# Fitting a minibinder to a YgjP-like metallopeptidase

The site on this bacterial YgjP-like metallopeptidase domain-containing protein posed a mixed chemical problem. Its largely helical surface placed isoleucine, leucine, methionine and phenylalanine among lysines and a glutamate. A binder had to cover the nonpolar groups while leaving the charges either solvated or paired.

Target sequence: MRKSKPKTKAALKTLINSWAQEIKVVPKQIRVQEMRNKWASCSTSGWISFSSDLLYKSRKFQDYVIIHELLHLKIPNHGKLFKSMMNAFCPNWERAEIIFNKNSPSNK

Starting 84-residue minibinder: NNGPVTPGQISAGKKLLREILKWLKANGVAKDNMIYSFPKRALDELVEADRIGDKERAKELVEKAKRAKQVKDALREDLERARQ

Computed backbone of the complex, before any changes:
């Protein structure tokens, strides 16, 4: 069944929780908030914030950002295992990564 | 593979996923680990998609099986590197 794109912060948070369940990770807190020049951030304590600007991006980009941040709870670096897990959950993710990096100057 | 999924491709996908899961179990990957749960879910869903004749979903799941193989191969490489 194809999933519709979330249109509210509450719906986006539901999508994030659905991905967390599928990926088998348990973040301590998930927040959706306005963020300058970042799509997401993760603290060392397992708190994850996602930009409310994601509501205006494609569902594919939303999935990429969500999966990317959730995977870091269990896979700390961008090695081959991380990339293969990204490809498993989010095929053709490289296009979204370009957009993600382009809109995050602090990640240069 | 541009065409509709074939029964042979579905059979091969199931076989591949079963082999991946066997390897993961033999190498100590817990059933609640994402590396195990991804191919396990893909297998269960492929079996169901095949049973109900959902060929579009079955094609998608055959592709997921190939991605699960890439994950297994990446883990194998990591385990080999750790021994060095």
């Amino acid at each position: 069944m194809r999933k519709s794109k979330p249109k509210t912060k509450a719906a986006l948070k539901t999508l994030i929780n659905s991905w967390a369940q599928e990926i088998k990770v348990v973040p301590k807190q998930i927040r959706v908030q306005e963020m300058r020049n970042k799509w997401a951030s993760c603290s060392t304590s397992g708190w994850i914030s996602f930009s409310s600007d994601l509501l205006y991006k494609s569902r594919k980009f939303q999935d990429y950002v969500i999966i990317h941040e959730l995977l870091h709870l269990k896979i700390p670096n961008h090695g081959k295992l991380f990339k293969s897990m990204m490809n498993a959950f989010c095929p053709n993710w490289e296009r979204a990564e370009i957009i993600f990096n382009k809109n995050s100057p602090s990640n240069k | 593979n541009n065409g509709p999924v074939t029964p042979g491709q579905i059979s091969a996908g199931k076989k591949l996923l079963r082999e991946i899961l066997k390897w993961l179990k033999a190498n100590g990957v817990a059933k609640d680990n994402m590396i195990y749960s991804f191919p396990k879910r893909a297998l269960d869903e492929l079996v169901e998609a095949d049973r109900i004749g959902d060929k579009e979903r079955a094609k998608e799941l055959v592709e997921k099986a190939k991605r699960a193989k890439q994950v297994k191969d990446a883990l194998r490489e990591d385990l080999e590197r750790a021994r060095q």

Nothing was measured in a laboratory: all structures and outcomes were computed predictions. At each step, a script mutated the working design, meaning the best binder found so far.

## Step 1: Met34His, Phe38Leu and Glu56Arg

In the binder's second helix, Met34 lay against target Ile23, Leu71, Lys74 and Met85, and Phe38 against target Ala88 and Phe89. Glu56, in the third helix, had no steady partner. With these mutations, the binder was predicted to hold the target far less firmly. No reliable bound arrangement emerged, and the variant was dropped. Disturbing nonpolar contacts was a plausible cause, though no single mutation could be blamed.

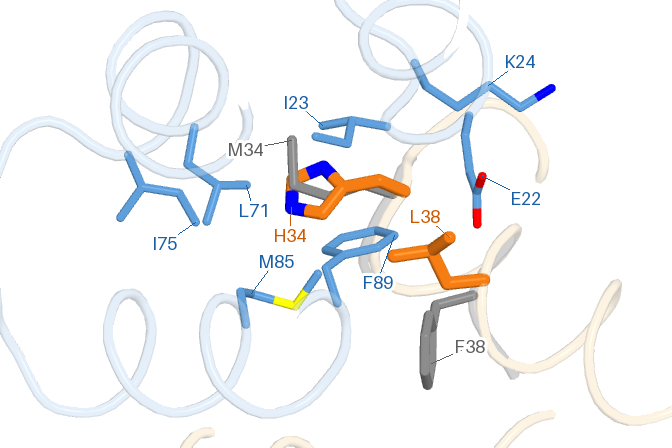
Met34His and Phe38Leu are overlaid on the earlier pose, with old side chains gray, new ones orange, and target residues including Ile23, Met85 and Phe89 blue. Only one of the repeated predictions is pictured each time, with dashes for its possible hydrogen bonds; a bond that most other predictions lack is treated as absent in the text.

## Step 2: Met34Arg

Binder Met34, nestled against target Ile23 and Met85, now changed alone. Carrying Met34Arg, the binder formed a much weaker predicted interaction than the working design. The complex could not be modelled with confidence, perhaps because burying a charge beside target Lys74 was costly. Methionine stayed.

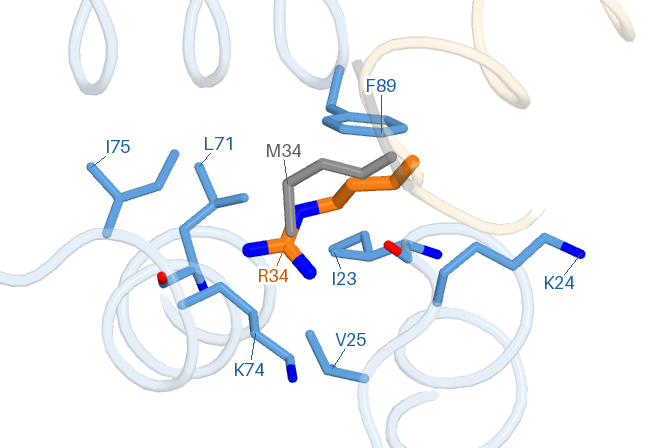
Met34Arg is overlaid on the earlier pose near target Ile23, Leu71 and Lys74.

## Step 3: Phe38Trp

Binder Phe38 covered target Ala88 and Phe89. Phe38Trp made the design a far looser binder in the prediction. Its placement became uncertain, suggesting that the larger, fused ring did not fit, and it was discarded.

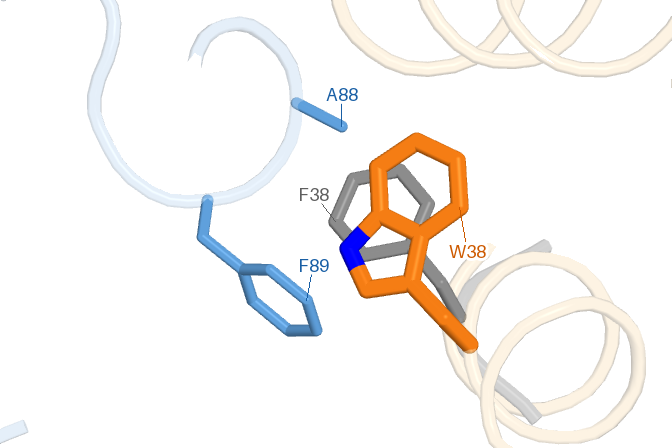
Phe38Trp is shown beside target Ala88 and Phe89.

## Step 4: Ile35Val, Arg67Gln and Asp78Val

Binder Ile35 rested on target Leu81, which binder Asp78 only grazed. Binder Arg67 touched target Asn87, Ala88 and Pro91 and hydrogen-bonded to the Asn87 backbone. The computed effect of these mutations on binding was strongly negative. The rejected variant had no dependable pose. Shorter side chains at 35 and 67 may have fallen short of their partners, but the effects could not be separated.

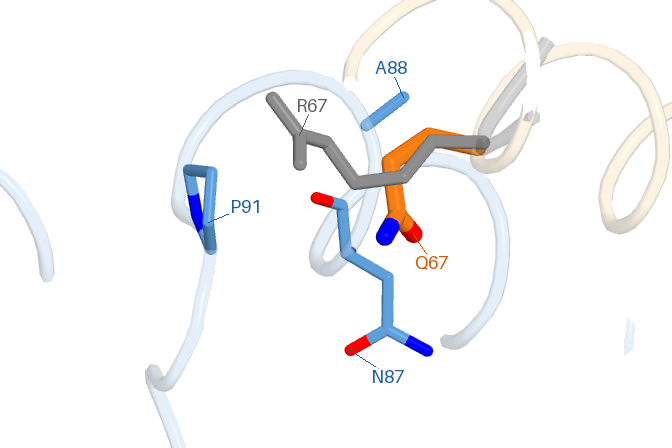
Arg67Gln is shown with target Asn87, Ala88 and Pro91.

## Step 5: Phe38Tyr

This mutation added a hydroxyl to the binder ring lying on target Ala88 and Phe89. Once Phe38Tyr was in place, the binder was predicted to bind more tightly, and it became the working design. Tyrosine kept both contacts and hydrogen-bonded to the Ala88 backbone. It probably helped by adding that bond while, unlike tryptophan, preserving the ring's shape.

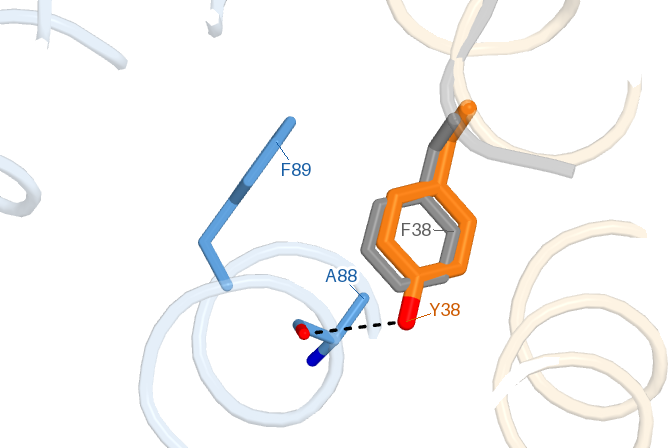
Phe38Tyr is shown beside target Ala88 and Phe89.

## Step 6: Met34Ile

Binder Met34 still reached target Ile23, Leu71, Lys74 and Met85. With Met34Ile, the modelled binder held the target much less firmly and was set aside. Isoleucine kept Ile23 and Met85 and gained target Phe89, but lost Leu71 and Lys74. In this background, the shorter, branched side chain apparently could not replace methionine's reach.

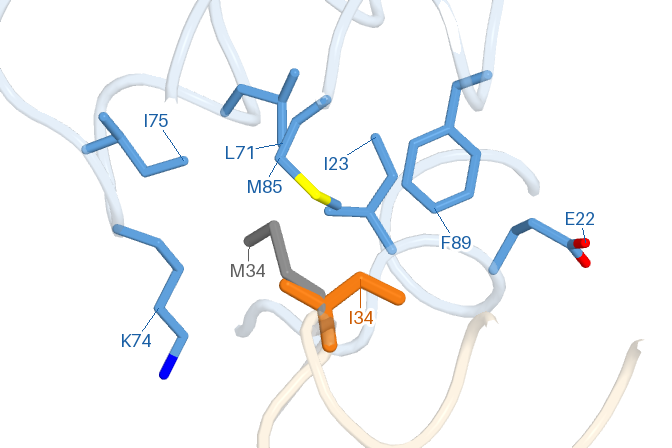
Met34Ile is shown among target Ile23, Leu71, Lys74, Met85 and Phe89.

## Step 7: Met34Ile and Val71Ile

The same replacement of Met34 came with a mutation of binder Val71, which touched target Ser84 and Met85. Carrying both, the binder formed a weaker predicted interaction than the working design, which stood.

Ile34 met target Ile23, Lys24, Met85 and Phe89, while Ile71 kept valine's partners. Binder Tyr38 and Gln70 lost their hydrogen bonds, and Arg67 its packing against target Asn87. Still, the setback was smaller than with Met34Ile alone, so the extra carbon at 71 may have improved the fit.

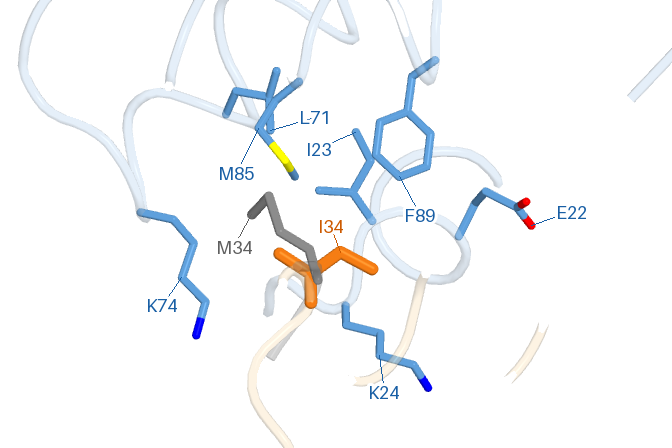
Met34Ile is shown with target Ile23, Lys24, Met85 and Phe89.

## Step 8: Asn33Asp, Met34Ile and Val71Ile

The previous pair, both at positions touching target Met85, was joined by a mutation of binder Asn33, a loop residue with no steady target contact. Together they made a tighter predicted binder than the working design, and all three were carried forward.

Asp33 formed a salt bridge with target Lys74, which binder Ile34 and Ile35 now also touched. The gain came despite losing the hydrogen bonds of binder Tyr38 and Gln70 and the contact of binder Leu75 with target Leu81. Only Asn33Asp distinguished this variant from step 7, so it earned the credit in this background. Pairing the lysine's charged tip may have held its hydrocarbon stem against the isoleucines.

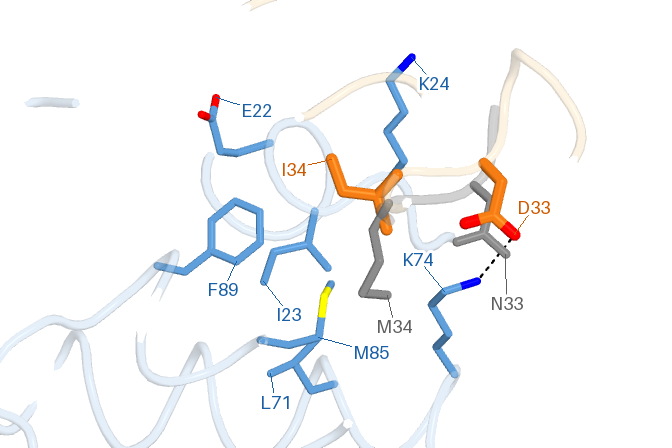
Met34Ile and Asn33Asp are shown with target Ile23, Lys24, Lys74, Met85 and Phe89.

## Step 9: Ile35Gln

Binder Ile35 leaned on target Lys74 and Leu81. The predicted effect of Ile35Gln on binding was sharply negative, so isoleucine remained. Glutamine only brushed those residues, its polar amide presumably a poor match for their hydrocarbon surfaces.

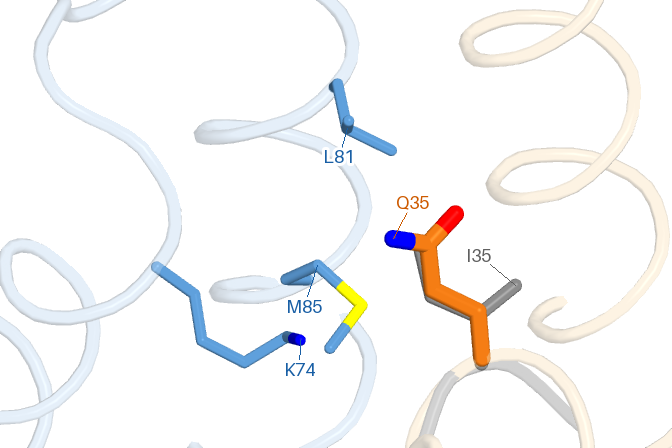
Ile35Gln is shown near target Lys74, Leu81 and Met85.

## Step 10: Ser37Ala and Arg67Met

Binder Ser37 touched target Lys24, while binder Arg67 lay against target Asn87 and Ala88, by now without its hydrogen bond. Once both mutations were made, the binder was expected to bind more tightly, and it became the working design.

Both new residues kept their predecessors' partners, and binder Arg41 came near the like charge of target Lys24, so the contacts did not explain the gain. Less polar side chains may have been cheaper to strip of water, but neither mutation was tested alone.

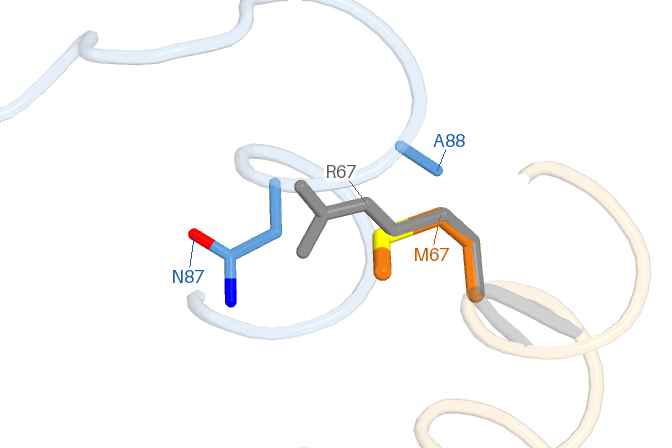
Arg67Met is shown beside target Asn87 and Ala88.

## Step 11: Ile34Leu

Binder Ile34 contacted target Ile23, Lys24, Lys74, Met85 and Phe89. With Ile34Leu, the binder was computed to hold the target far less firmly and was rejected. Leucine missed Lys24 and Phe89, binder Ile35 lost Lys74, and binder Arg41 lost a hydrogen bond to the target's Glu22 backbone. Because leucine and isoleucine are isomers, shape was the likely cause.

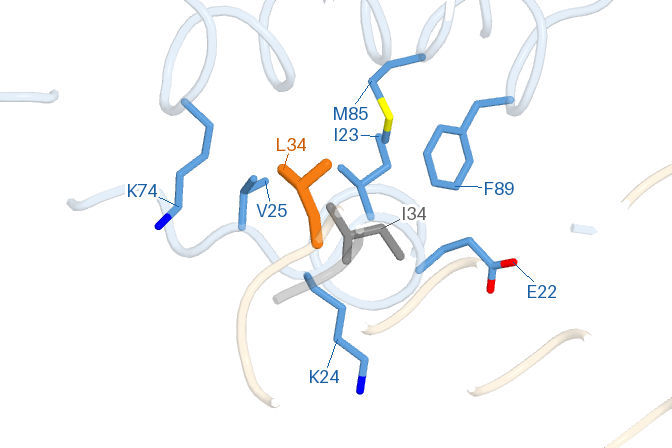
Ile34Leu is shown among target Ile23, Lys24, Lys74, Met85 and Phe89.

## Step 12: Asp33Pro, Ile34Leu and Ile35Asn

All three original binder residues engaged target Lys74, Asp33 through charge and the isoleucines through packing. Carrying the replacements, the binder formed a weaker modelled interaction than the working design and was not kept.

Pro33 touched target Lys24, Leu34 met target Lys74, Ile75 and Met85, and Asn35 scarcely reached Met85. Binder Arg41 again lost its hydrogen bond. Binder Asp32 took over the salt bridge to Lys74, possibly explaining why the loss was milder than with Ile34Leu alone.

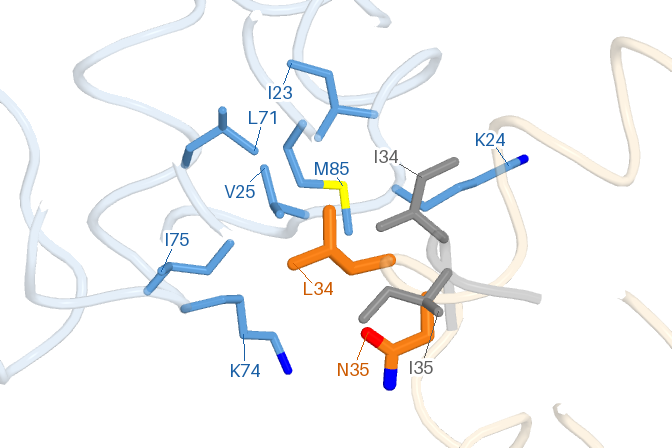
Ile34Leu and Ile35Asn are shown with target Lys24, Lys74, Ile75 and Met85.

## Step 13: Ala37Ile and Tyr38Lys

Binder Ala37 sat against target Lys24, and binder Tyr38 against target Ala88 and Phe89. These mutations were predicted to make a much looser binder. No convincing complex emerged, and both were dropped. Crowding at 37, exchanging a ring for a charge at 38, or both could have been responsible.

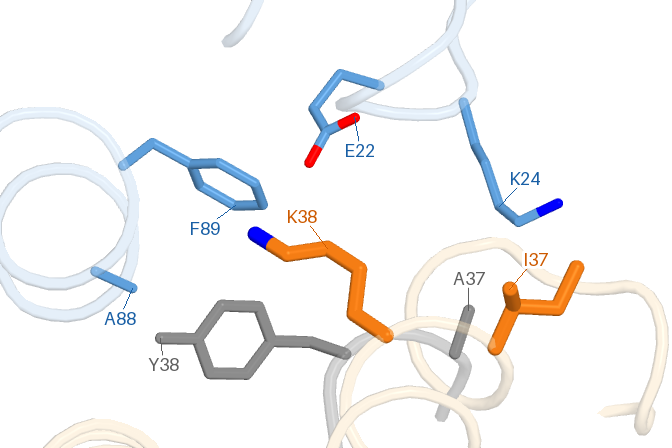
Tyr38Lys and Ala37Ile are overlaid on the earlier pose near target Glu22, Lys24, Ala88 and Phe89.

## Step 14: Tyr38Glu and Arg41Met

Binder Tyr38 covered target Ala88 and Phe89, and binder Arg41 hydrogen-bonded to the target's Glu22 backbone. The modelled effect of the pair on binding was strongly negative, and neither was retained. The binder could not be placed reliably. Glutamate probably suited the nonpolar patch poorly, and methionine's side chain could not donate arginine's hydrogen bond.

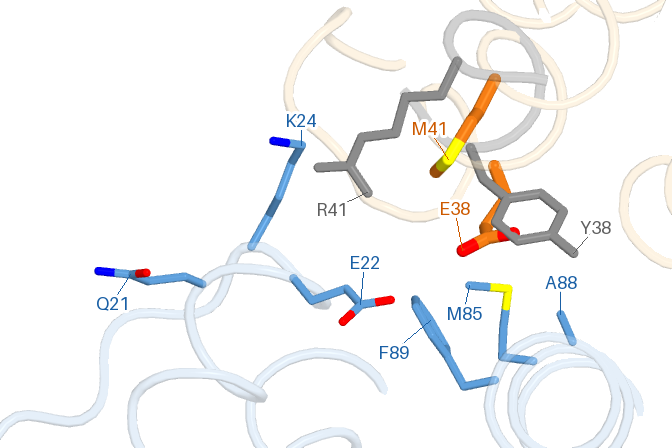
Tyr38Glu and Arg41Met are shown with target Glu22, Lys24, Ala88 and Phe89.

## Step 15: Ile34Met and Gln70Glu

Binder Ile34 spanned the target patch that included Lys24 and Phe89, whereas binder Gln70 only skimmed target Ser84 and Asn87. Once mutated at both positions, the binder was predicted to bind far more loosely and was discarded.

Methionine traded Lys24 and Phe89 for target Leu71 and Ile75, binder Ile35 lost target Lys74, and Glu70 stayed peripheral. The interface may have come to favor isoleucine, although the new charge could also have contributed.

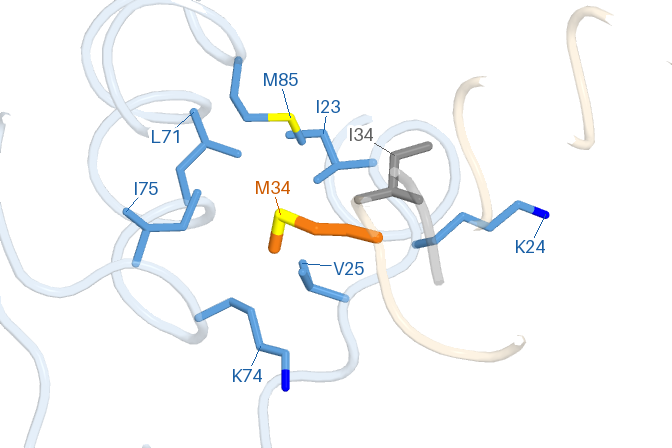
Ile34Met is shown among target Ile23, Leu71, Lys74, Ile75 and Met85.

## Step 16: Asp33Tyr and Ile34Thr

Binder Asp33 paired with target Lys74, and binder Ile34 filled the adjoining nonpolar patch. With these mutations, the binder was expected to hold the target much less firmly, leaving the working design unchanged.

Tyr33 hardly reached Lys74, and binder Ile35 lost it. Thr34 touched target Ile23 and Met85 and hydrogen-bonded to the Ile23 and Lys24 backbone, apparently too little to repay the lost salt bridge and packing.

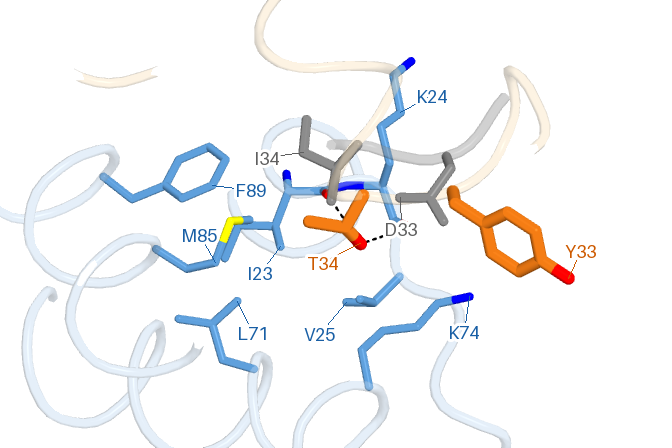
Ile34Thr and Asp33Tyr are shown with target Ile23, Lys24, Lys74 and Met85.

## What this target wants from a binder

The best design came from step 10 and was predicted to bind far better than the start. It carried Asn33Asp, Met34Ile, Ser37Ala, Phe38Tyr, Arg67Met and Val71Ile.

Final sequence: NNGPVTPGQISAGKKLLREILKWLKANGVAKDDIIYAYPKRALDELVEADRIGDKERAKELVEKAKMAKQIKDALREDLERARQ

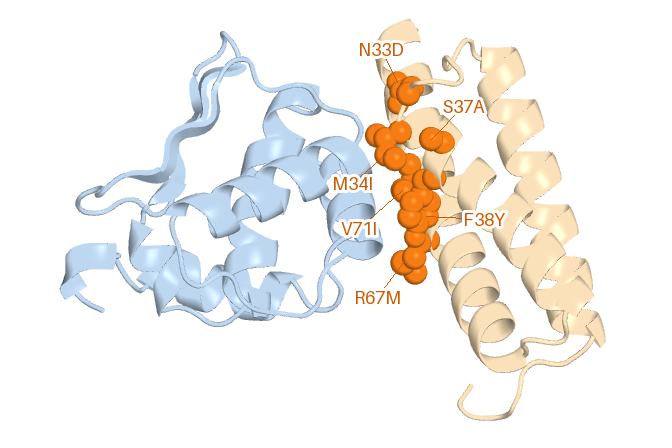
The final complex is shown with the target pale blue, the binder pale orange and side chains that differ from the start as orange spheres.

The predictions favored a closely fitted nonpolar center: binder Ile34 on target Ile23, Met85 and Phe89, binder Ile35 on target Lys74 and Leu81, and binder Ile71 on target Ser84 and Met85. Isoleucine at 34 was favored only alongside Asp33, which paired with target Lys74. At binder position 38, tyrosine suited target Ala88 and Phe89 best, although its hydrogen bond did not persist.

Around that center, the favored binder had a small Ala37 and a nonpolar Met67. It also retained Arg41 at the target's Glu22 backbone and two residues never varied, Ala74 against target Lys80 and Leu81, and Glu77 paired with Lys80.

The predictions argued against charged or polar side chains at binder positions 34 and 35, leucine at 34, and tryptophan or a charge at 38, though several of these were tested only in combination. Above all, they favored choosing a nonpolar residue's shape together with the charge pairing beside it.